Researcher: The binder covers a patch of strands and loops with an exposed tryptophan and several lysines and arginines. The target is a YdhG-like domain-containing protein from Cohaesibacter, possibly just one domain.

Target: MTQSLDKMSKDVEAAFAAFPDPARMALLTVRRWIHEIAGARSDVGAIHEEVKWGQPSFATRPKTGCPIRLGMPKDGRSAALYVPCQSKLIAQLREHYDASPPANWQFEGKRAIHFDPTKPLPETELRHAITLGLTYYSAKRD

Starting 66-residue minibinder: SREALLRRLAEEIVAYIRRNHPGASDFLEIGNIVEDYLYERGLPDEAESFPDSHGEEIVARLAASQ

Co-folded model of the target and the binder:
Amino acid sequence: MTQSLDKMSKDVEAAFAAFPDPARMALLTVRRWIHEIAGARSDVGAIHEEVKWGQPSFATRPKTGCPIRLGMPKDGRSAALYVPCQSKLIAQLREHYDASPPANWQFEGKRAIHFDPTKPLPETELRHAITLGLTYYSAKRD
Amino acid sequence: SREALLRRLAEEIVAYIRRNHPGASDFLEIGNIVEDYLYERGLPDEAESFPDSHGEEIVARLAASQ
């Protein structure tokens, strides 16, 4: 219990605290999923949390995945999950979900998934995106 | 050295943003541009570990020249 969700540094705590409540709660939920997925998979390195560009950022040590950042876009209402645009993860997800798009899920460019934090989160789809991000480099070896 | 490389990249990025993203001032927006630039340069480790202190300098320089 005490080892999974209590590892937040003061800087990361402050970054989450800066989000308004509906988005903050949703983003903390996504944070929990990131840790759950990493802890359940031997092909994912230990999660290292830091603040990058003012946002919570999640890296793997050793480097099995690409960085994931969480935050809010300029609209001030959406929550977002960001991945590097060069990873091609957004393109892969667009293709995968083309025929059956998630209800609370909007792609933005080549680096972001937006969702409404006041509605039920697209948990299966967000966990899928997180898994692809955290295994980005380890999946390529296979 | 790594610090010299990062300072040179920051100078390139400021010039790049002035030309291609005039008016960009939001720290997140600039961060996304910086990361994309470094990935395009073939510098993924630098993109993933670019120090926020250098990012703050980029933002400050863009604001000062407006």

Modeller: Every structure and outcome here is computed, with no assay behind it. The binder's helix 2 lies across target W53, R69 and R111, while helix 3 and the following loop reach target K63 and K52. Substitutions always refer to the binder.

Researcher: Does G31V with E48L push affinity up or down?

Modeller: Far down, in the prediction. G31 in helix 2 grazes target W53, and E48 in helix 3 forms a salt bridge with target K63 and rests against P67. The variant has no reliable pose, and either substitution could be responsible.

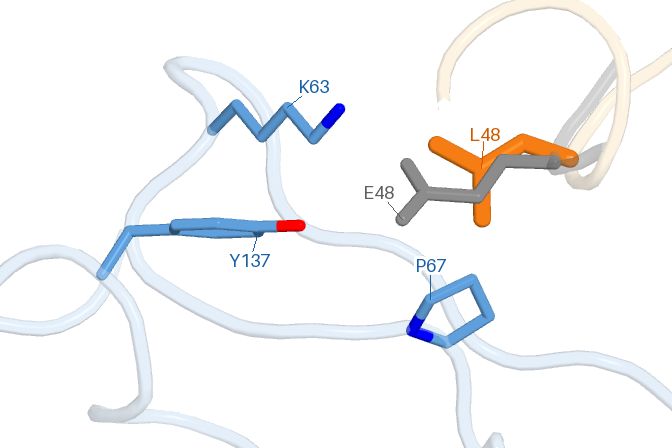
E48L overlaid on the earlier pose near target K63, P67 and Y137, with the old side chain gray, the new orange and target residues blue. Only one of the repeated predictions is pictured each time, with dashes for its possible hydrogen bonds; the text goes by what most predictions agree on, which may be fewer bonds.

Researcher: Predict the effect of F27P with G31A on complex formation.

Modeller: It is predicted to be strongly disfavoured, with no dependable placement. F27 normally lies against target W53. Proline removes that ring and may disturb helix 2, though G31A confounds the comparison.

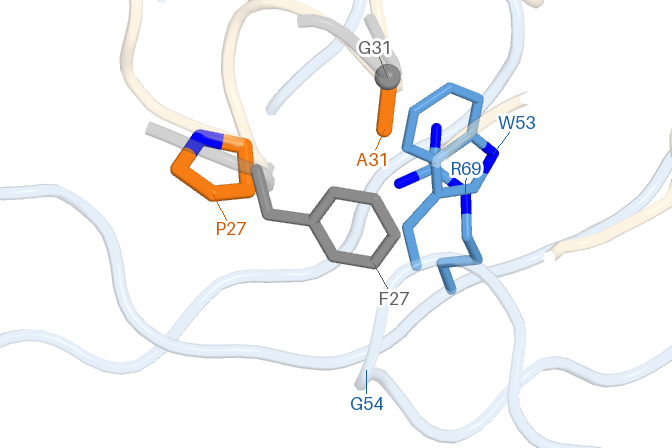
F27P and G31A near target W53, G54 and R69.

Researcher: Might G31A alone bind more poorly?

Modeller: Yes, far poorer binding is expected. One added methyl group leaves the pose uncertain. I infer that there is no room for a side chain beside target W53, which could explain both earlier variants.

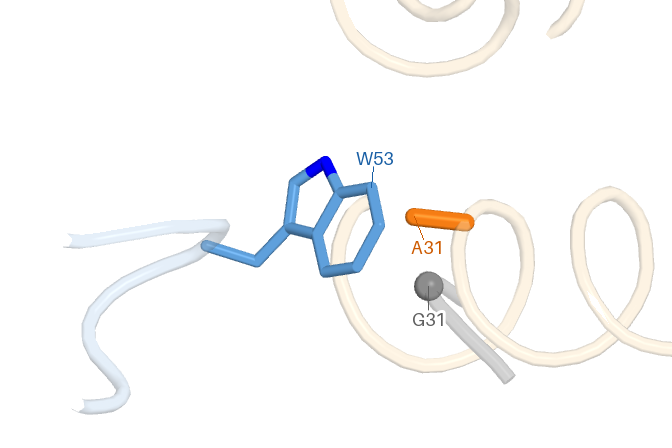
G31A beside target W53.

Researcher: Which way does F50D move affinity?

Modeller: Predicted affinity falls steeply. In its loop, F50 leans on target W53 and makes a backbone hydrogen bond to target K52. No convincing pose remains with aspartate, perhaps because a short, charged group suits this greasy spot badly.

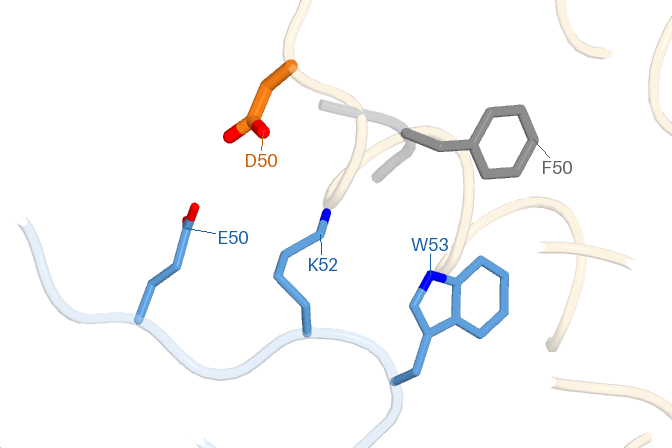
F50D overlaid on the earlier pose near target E50, K52 and W53.

Researcher: What do E35N and D45E do to complex formation?

Modeller: They are predicted to favour it, and this variant becomes the current lead. E35 in helix 2 hydrogen-bonds to target W53 and pairs with R69; asparagine only brushes both. Position 45 in helix 3 gives up its salt bridge to target K63, and binder D52 its bridge to target K52. Meanwhile binder I30 meets target W53, binder E40 meets target C85, and binder D52 bonds to the backbone of target G54. Closer seating may outweigh the lost charge pairs, but neither substitution can take sole credit.

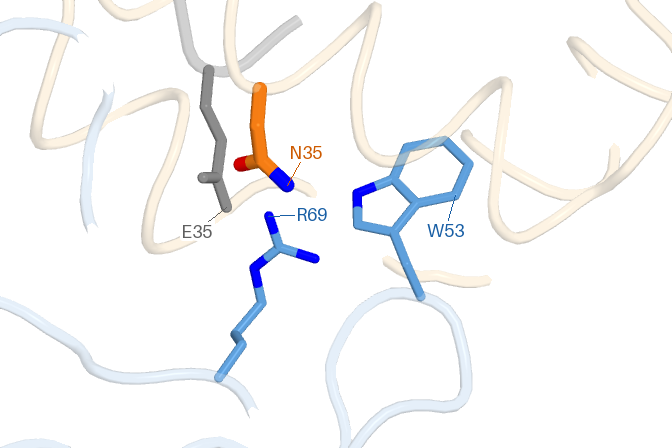
E35N beside target W53 and R69.

Researcher: Would N35A with P44E weaken binding?

Modeller: Yes, weaker binding is expected. E44 in helix 3 gains a salt bridge to target K63 and a hydrogen bond to Y137, where proline had no stable contact. But A35 keeps only a faint touch on target R69, and binder D52 loses its bond to target G54. New polar contacts don't guarantee improvement.

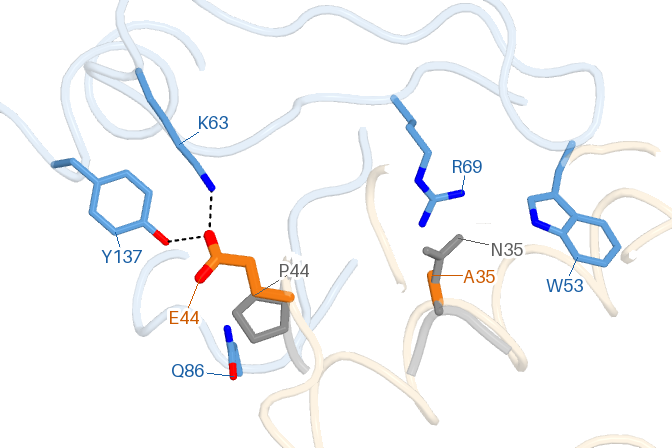
P44E and N35A among target W53, K63, R69, Q86 and Y137.

Researcher: Does E48Y raise or lower affinity?

Modeller: It sharply lowers predicted affinity, leaving no trustworthy pose. Tyrosine cannot replace the salt bridge to target K63, and its ring may fit poorly beside target P67.

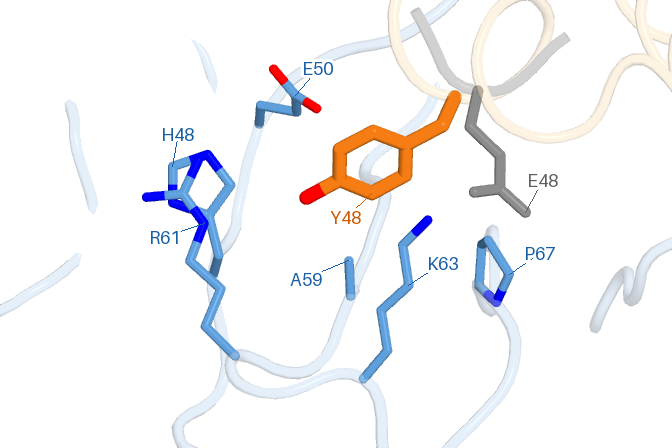
E48Y near target R61, K63 and P67.

Researcher: How does the complex fare with G31M and V34M?

Modeller: It is predicted to be heavily disfavoured, and its arrangement becomes uncertain. Both helix 2 positions face target W53. Since even alanine seems too large at 31, methionine there could suffice, so we learn little about 34.

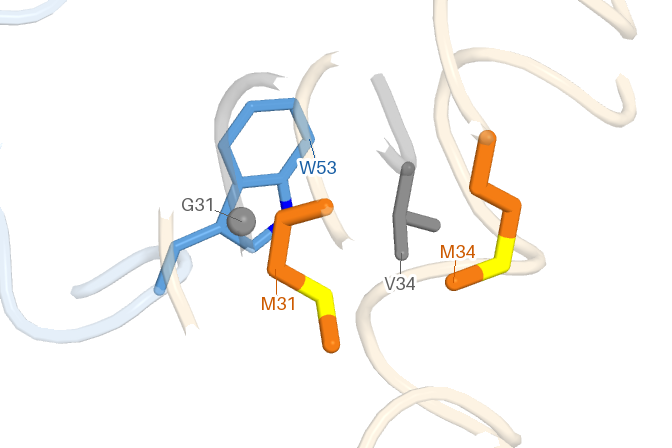
G31M and V34M beside target W53.

Researcher: Might V34A bind less well?

Modeller: No, it should bind better in the model, and it becomes the current lead. Alanine still contacts target W53. Binder I30 leaves that ring, but binder F27 reaches target G54, and binder N32 hydrogen-bonds to target Q55 and Y82. The smaller side chain plausibly lets helix 2 settle closer.

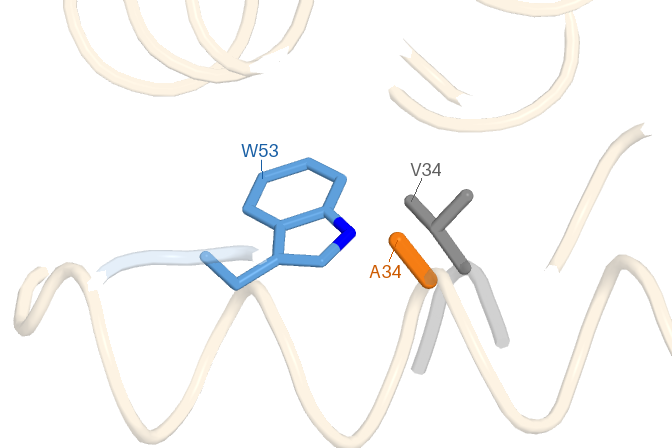
V34A beside target W53.

Researcher: Where do E29L and D52S take affinity?

Modeller: Far lower, by prediction. Leucine in helix 2 still touches target K74 but loses the salt bridge. In helix 4, serine trades aspartate's hydrogen bonds to the target's W53 and G54 backbone for one to V51. Binder I58 and V59 gain contact with target W53, apparently without compensating.

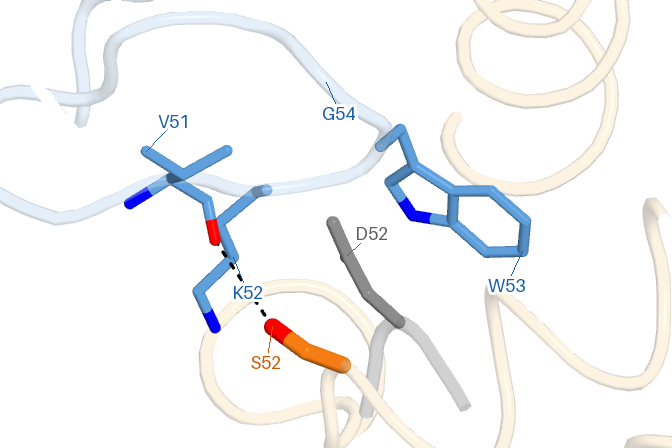
D52S near target V51, K52, W53 and G54.

Researcher: What is the forecast for D36E with F50A?

Modeller: Complex formation is predicted to suffer greatly, with no settled pose. D36 in helix 2 touches target C85 and pairs with R111; glutamate keeps the charge but may overreach. Alanine removes the ring at 50 that meets target W53. Either could matter.

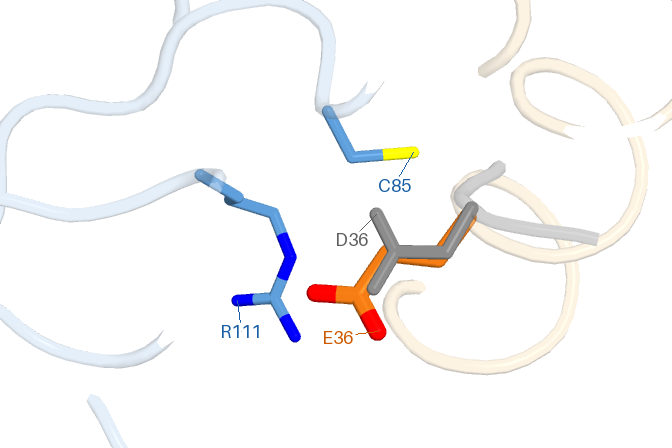
D36E overlaid on the earlier pose near target C85 and R111.

Researcher: Should we expect poorer binding from E29K with E40P?

Modeller: Yes, much poorer, and the model cannot place it reliably. Lysine puts a positive charge opposite target K74, while proline may distort helix 2 where E40 meets target C85.

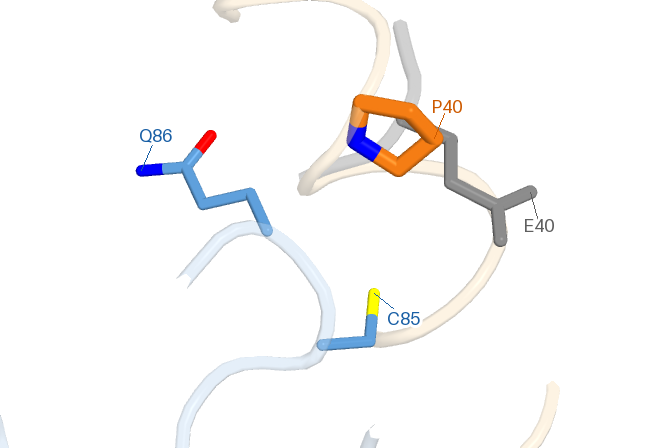
E40P overlaid on the earlier pose near target C85 and Q86.

Researcher: Do L28F and Y39I send affinity up or down?

Modeller: Well down, as modelled. In helix 2, F28 spreads over target W53, G54 and Q55, where leucine touches only G54, and I39 swaps target P84 for C85. Hydrogen bonds from binder F50 to target K52 and binder D52 to target G54 disappear, suggesting the binder shifts unfavourably.

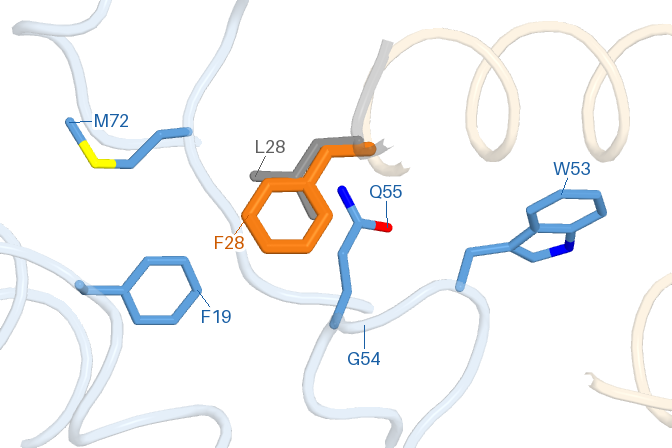
L28F near target W53, G54 and Q55.

Researcher: How do F27L and Y39F affect the complex?

Modeller: They are predicted to disfavour it strongly. Leucine retains target W53 and G54, and phenylalanine retains target P84 and Q86, adding C85. Binder D52 loses touch with target K52 and G54, but the local contacts don't explain so large a drop.

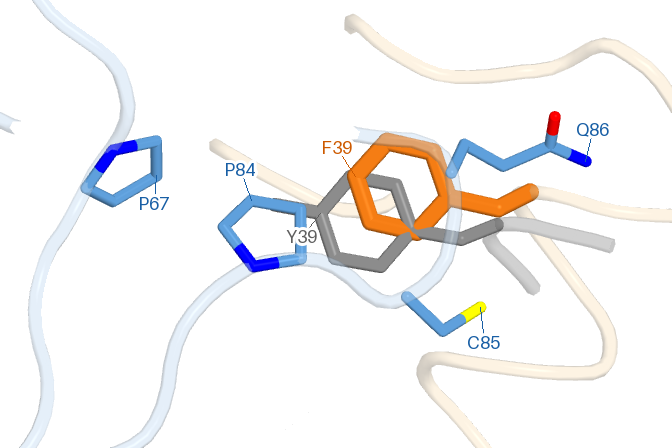
Y39F near target P84, C85 and Q86.

Researcher: Could N35D with E48F bind more weakly?

Modeller: Yes, far weaker binding is expected, without a credible pose. N35 in the current lead hydrogen-bonds to target R69, so aspartate looks reasonable. But phenylalanine removes the bridge to target K63, as tyrosine does, and might alone explain the result.

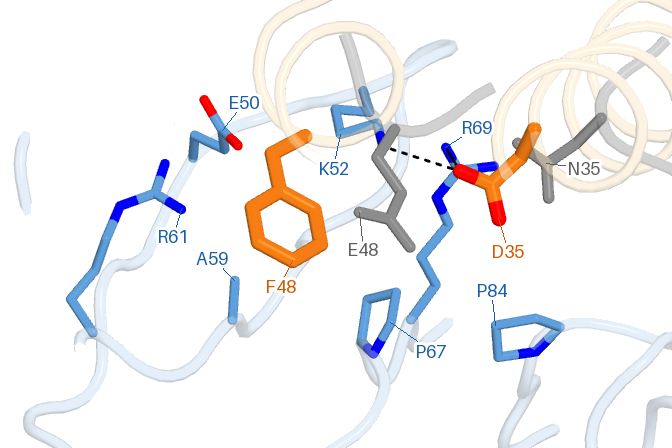
E48F and N35D near target K52, P67 and R69.

Researcher: Which direction does affinity take with L28R and F50M?

Modeller: Up, in the prediction, making this the current lead. Position 28 moves from target G54 to Q55. M50 keeps the backbone bond to target K52 but leaves W53, which binder I30 and I58 now contact. Flexible, nonpolar methionine may permit this repacking, though the substitutions aren't tested separately.

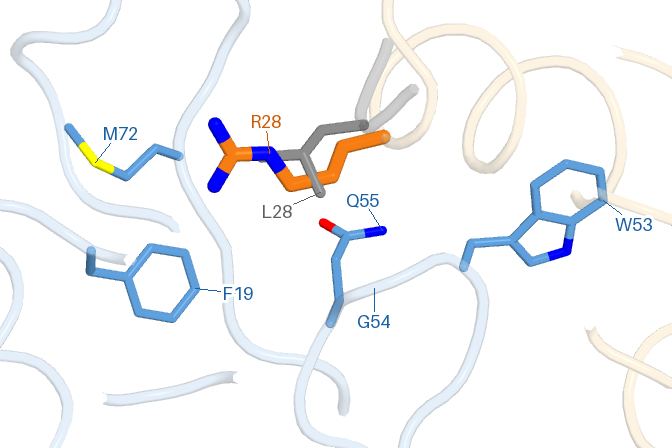
L28R near target W53, G54 and Q55.

Researcher: Predict the outcome for A34G with E40W.

Modeller: The complex is predicted to be much less favoured. Glycine loses target W53 and may loosen the helix. Tryptophan loses both target C85 and the salt bridge that E40 now makes with target K110. Neither new residue holds a lasting contact.

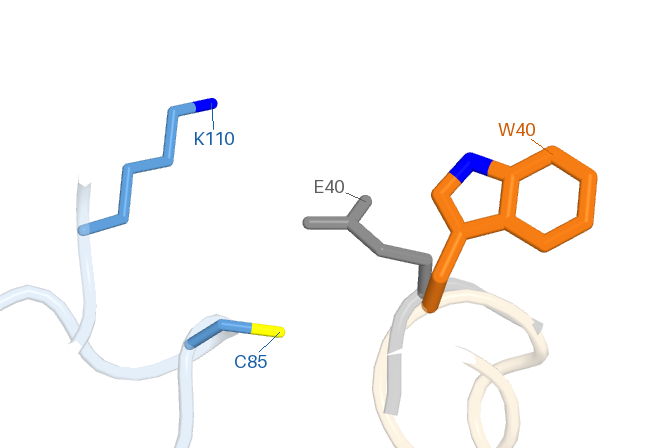
E40W near target C85 and K110.

Researcher: Might F27R with E29Q reduce binding?

Modeller: Yes, a large reduction is expected. Arginine abandons target W53 and only skims G54, while neutral glutamine loses the bridge to target K74. Binder I30 also leaves target W53, and binder N35 moving onto that ring seems insufficient compensation.

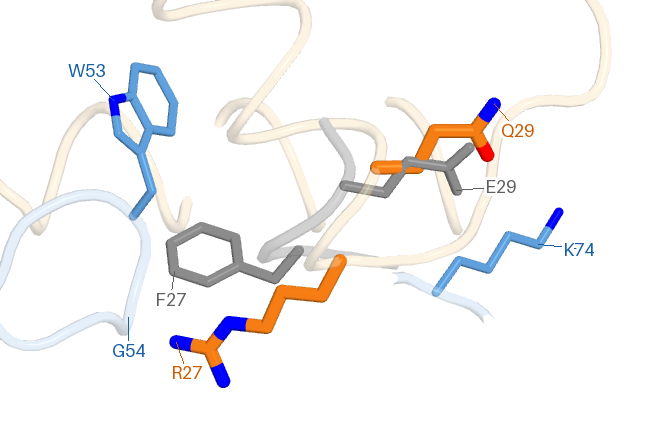
F27R and E29Q near target W53, G54 and K74.

Researcher: Does E48K move affinity up or down?

Modeller: Down, according to the model. Lysine keeps the current lead's backbone bond to target K52 and contact with P67, but sets like charges together at target K63, the likely penalty. It fares less badly than tyrosine did on an earlier lead, perhaps because a flexible chain fits more easily.

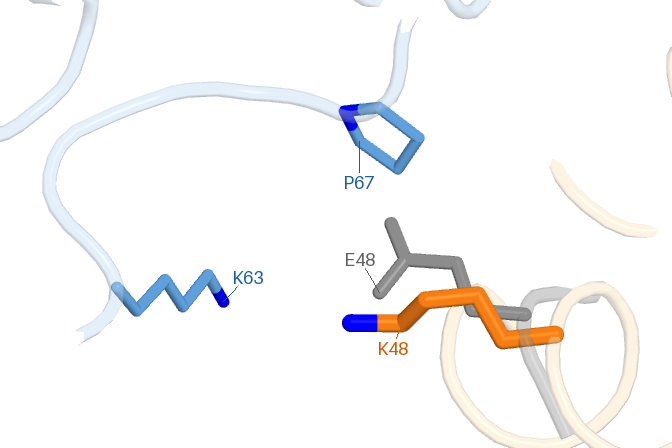
E48K near target K63 and P67.

Researcher: Which design comes out best overall?

Modeller: The one carrying L28R, V34A, E35N, D45E and F50M. Its interface is modelled confidently, and it is predicted to bind far better than the start.

Final sequence: SREALLRRLAEEIVAYIRRNHPGASDFREIGNIANDYLYERGLPEEAESMPDSHGEEIVARLAASQ

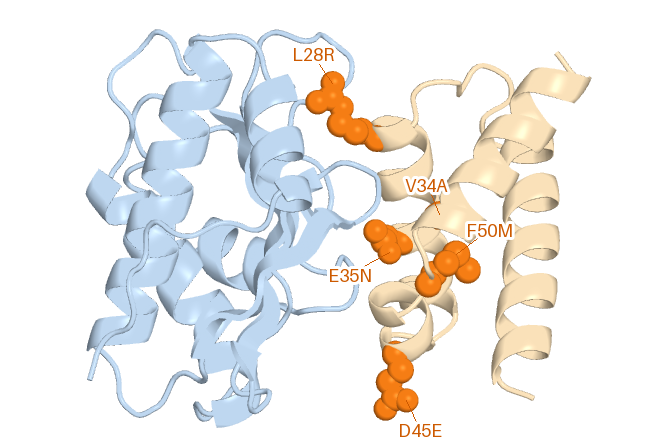
The final complex, with the target pale blue, the binder pale orange and side chains differing from the start as orange spheres.

Researcher: What does this target want from a binder?

Modeller: The predictions favour a close, nonpolar fit around target W53: binder F27, I30 and I58, a small alanine at 34, and glycine at 31. Around that, they favour binder acids facing target bases: E29 with K74, D36 with R111, E40 with K110 and E48 with K63. Binder N32 supplies hydrogen bonds to target Q55 and R69, binder Y39 covers target P84 and Q86, and binder M50 and D52 hold the target's K52 and W53 edge.

Single substitutions argue against a side chain at 31, aspartate at 50, and tyrosine or lysine at 48. Paired substitutions suggest, less firmly, avoiding prolines in helix 2 and preserving the residues at 27, 29, 39 and 52.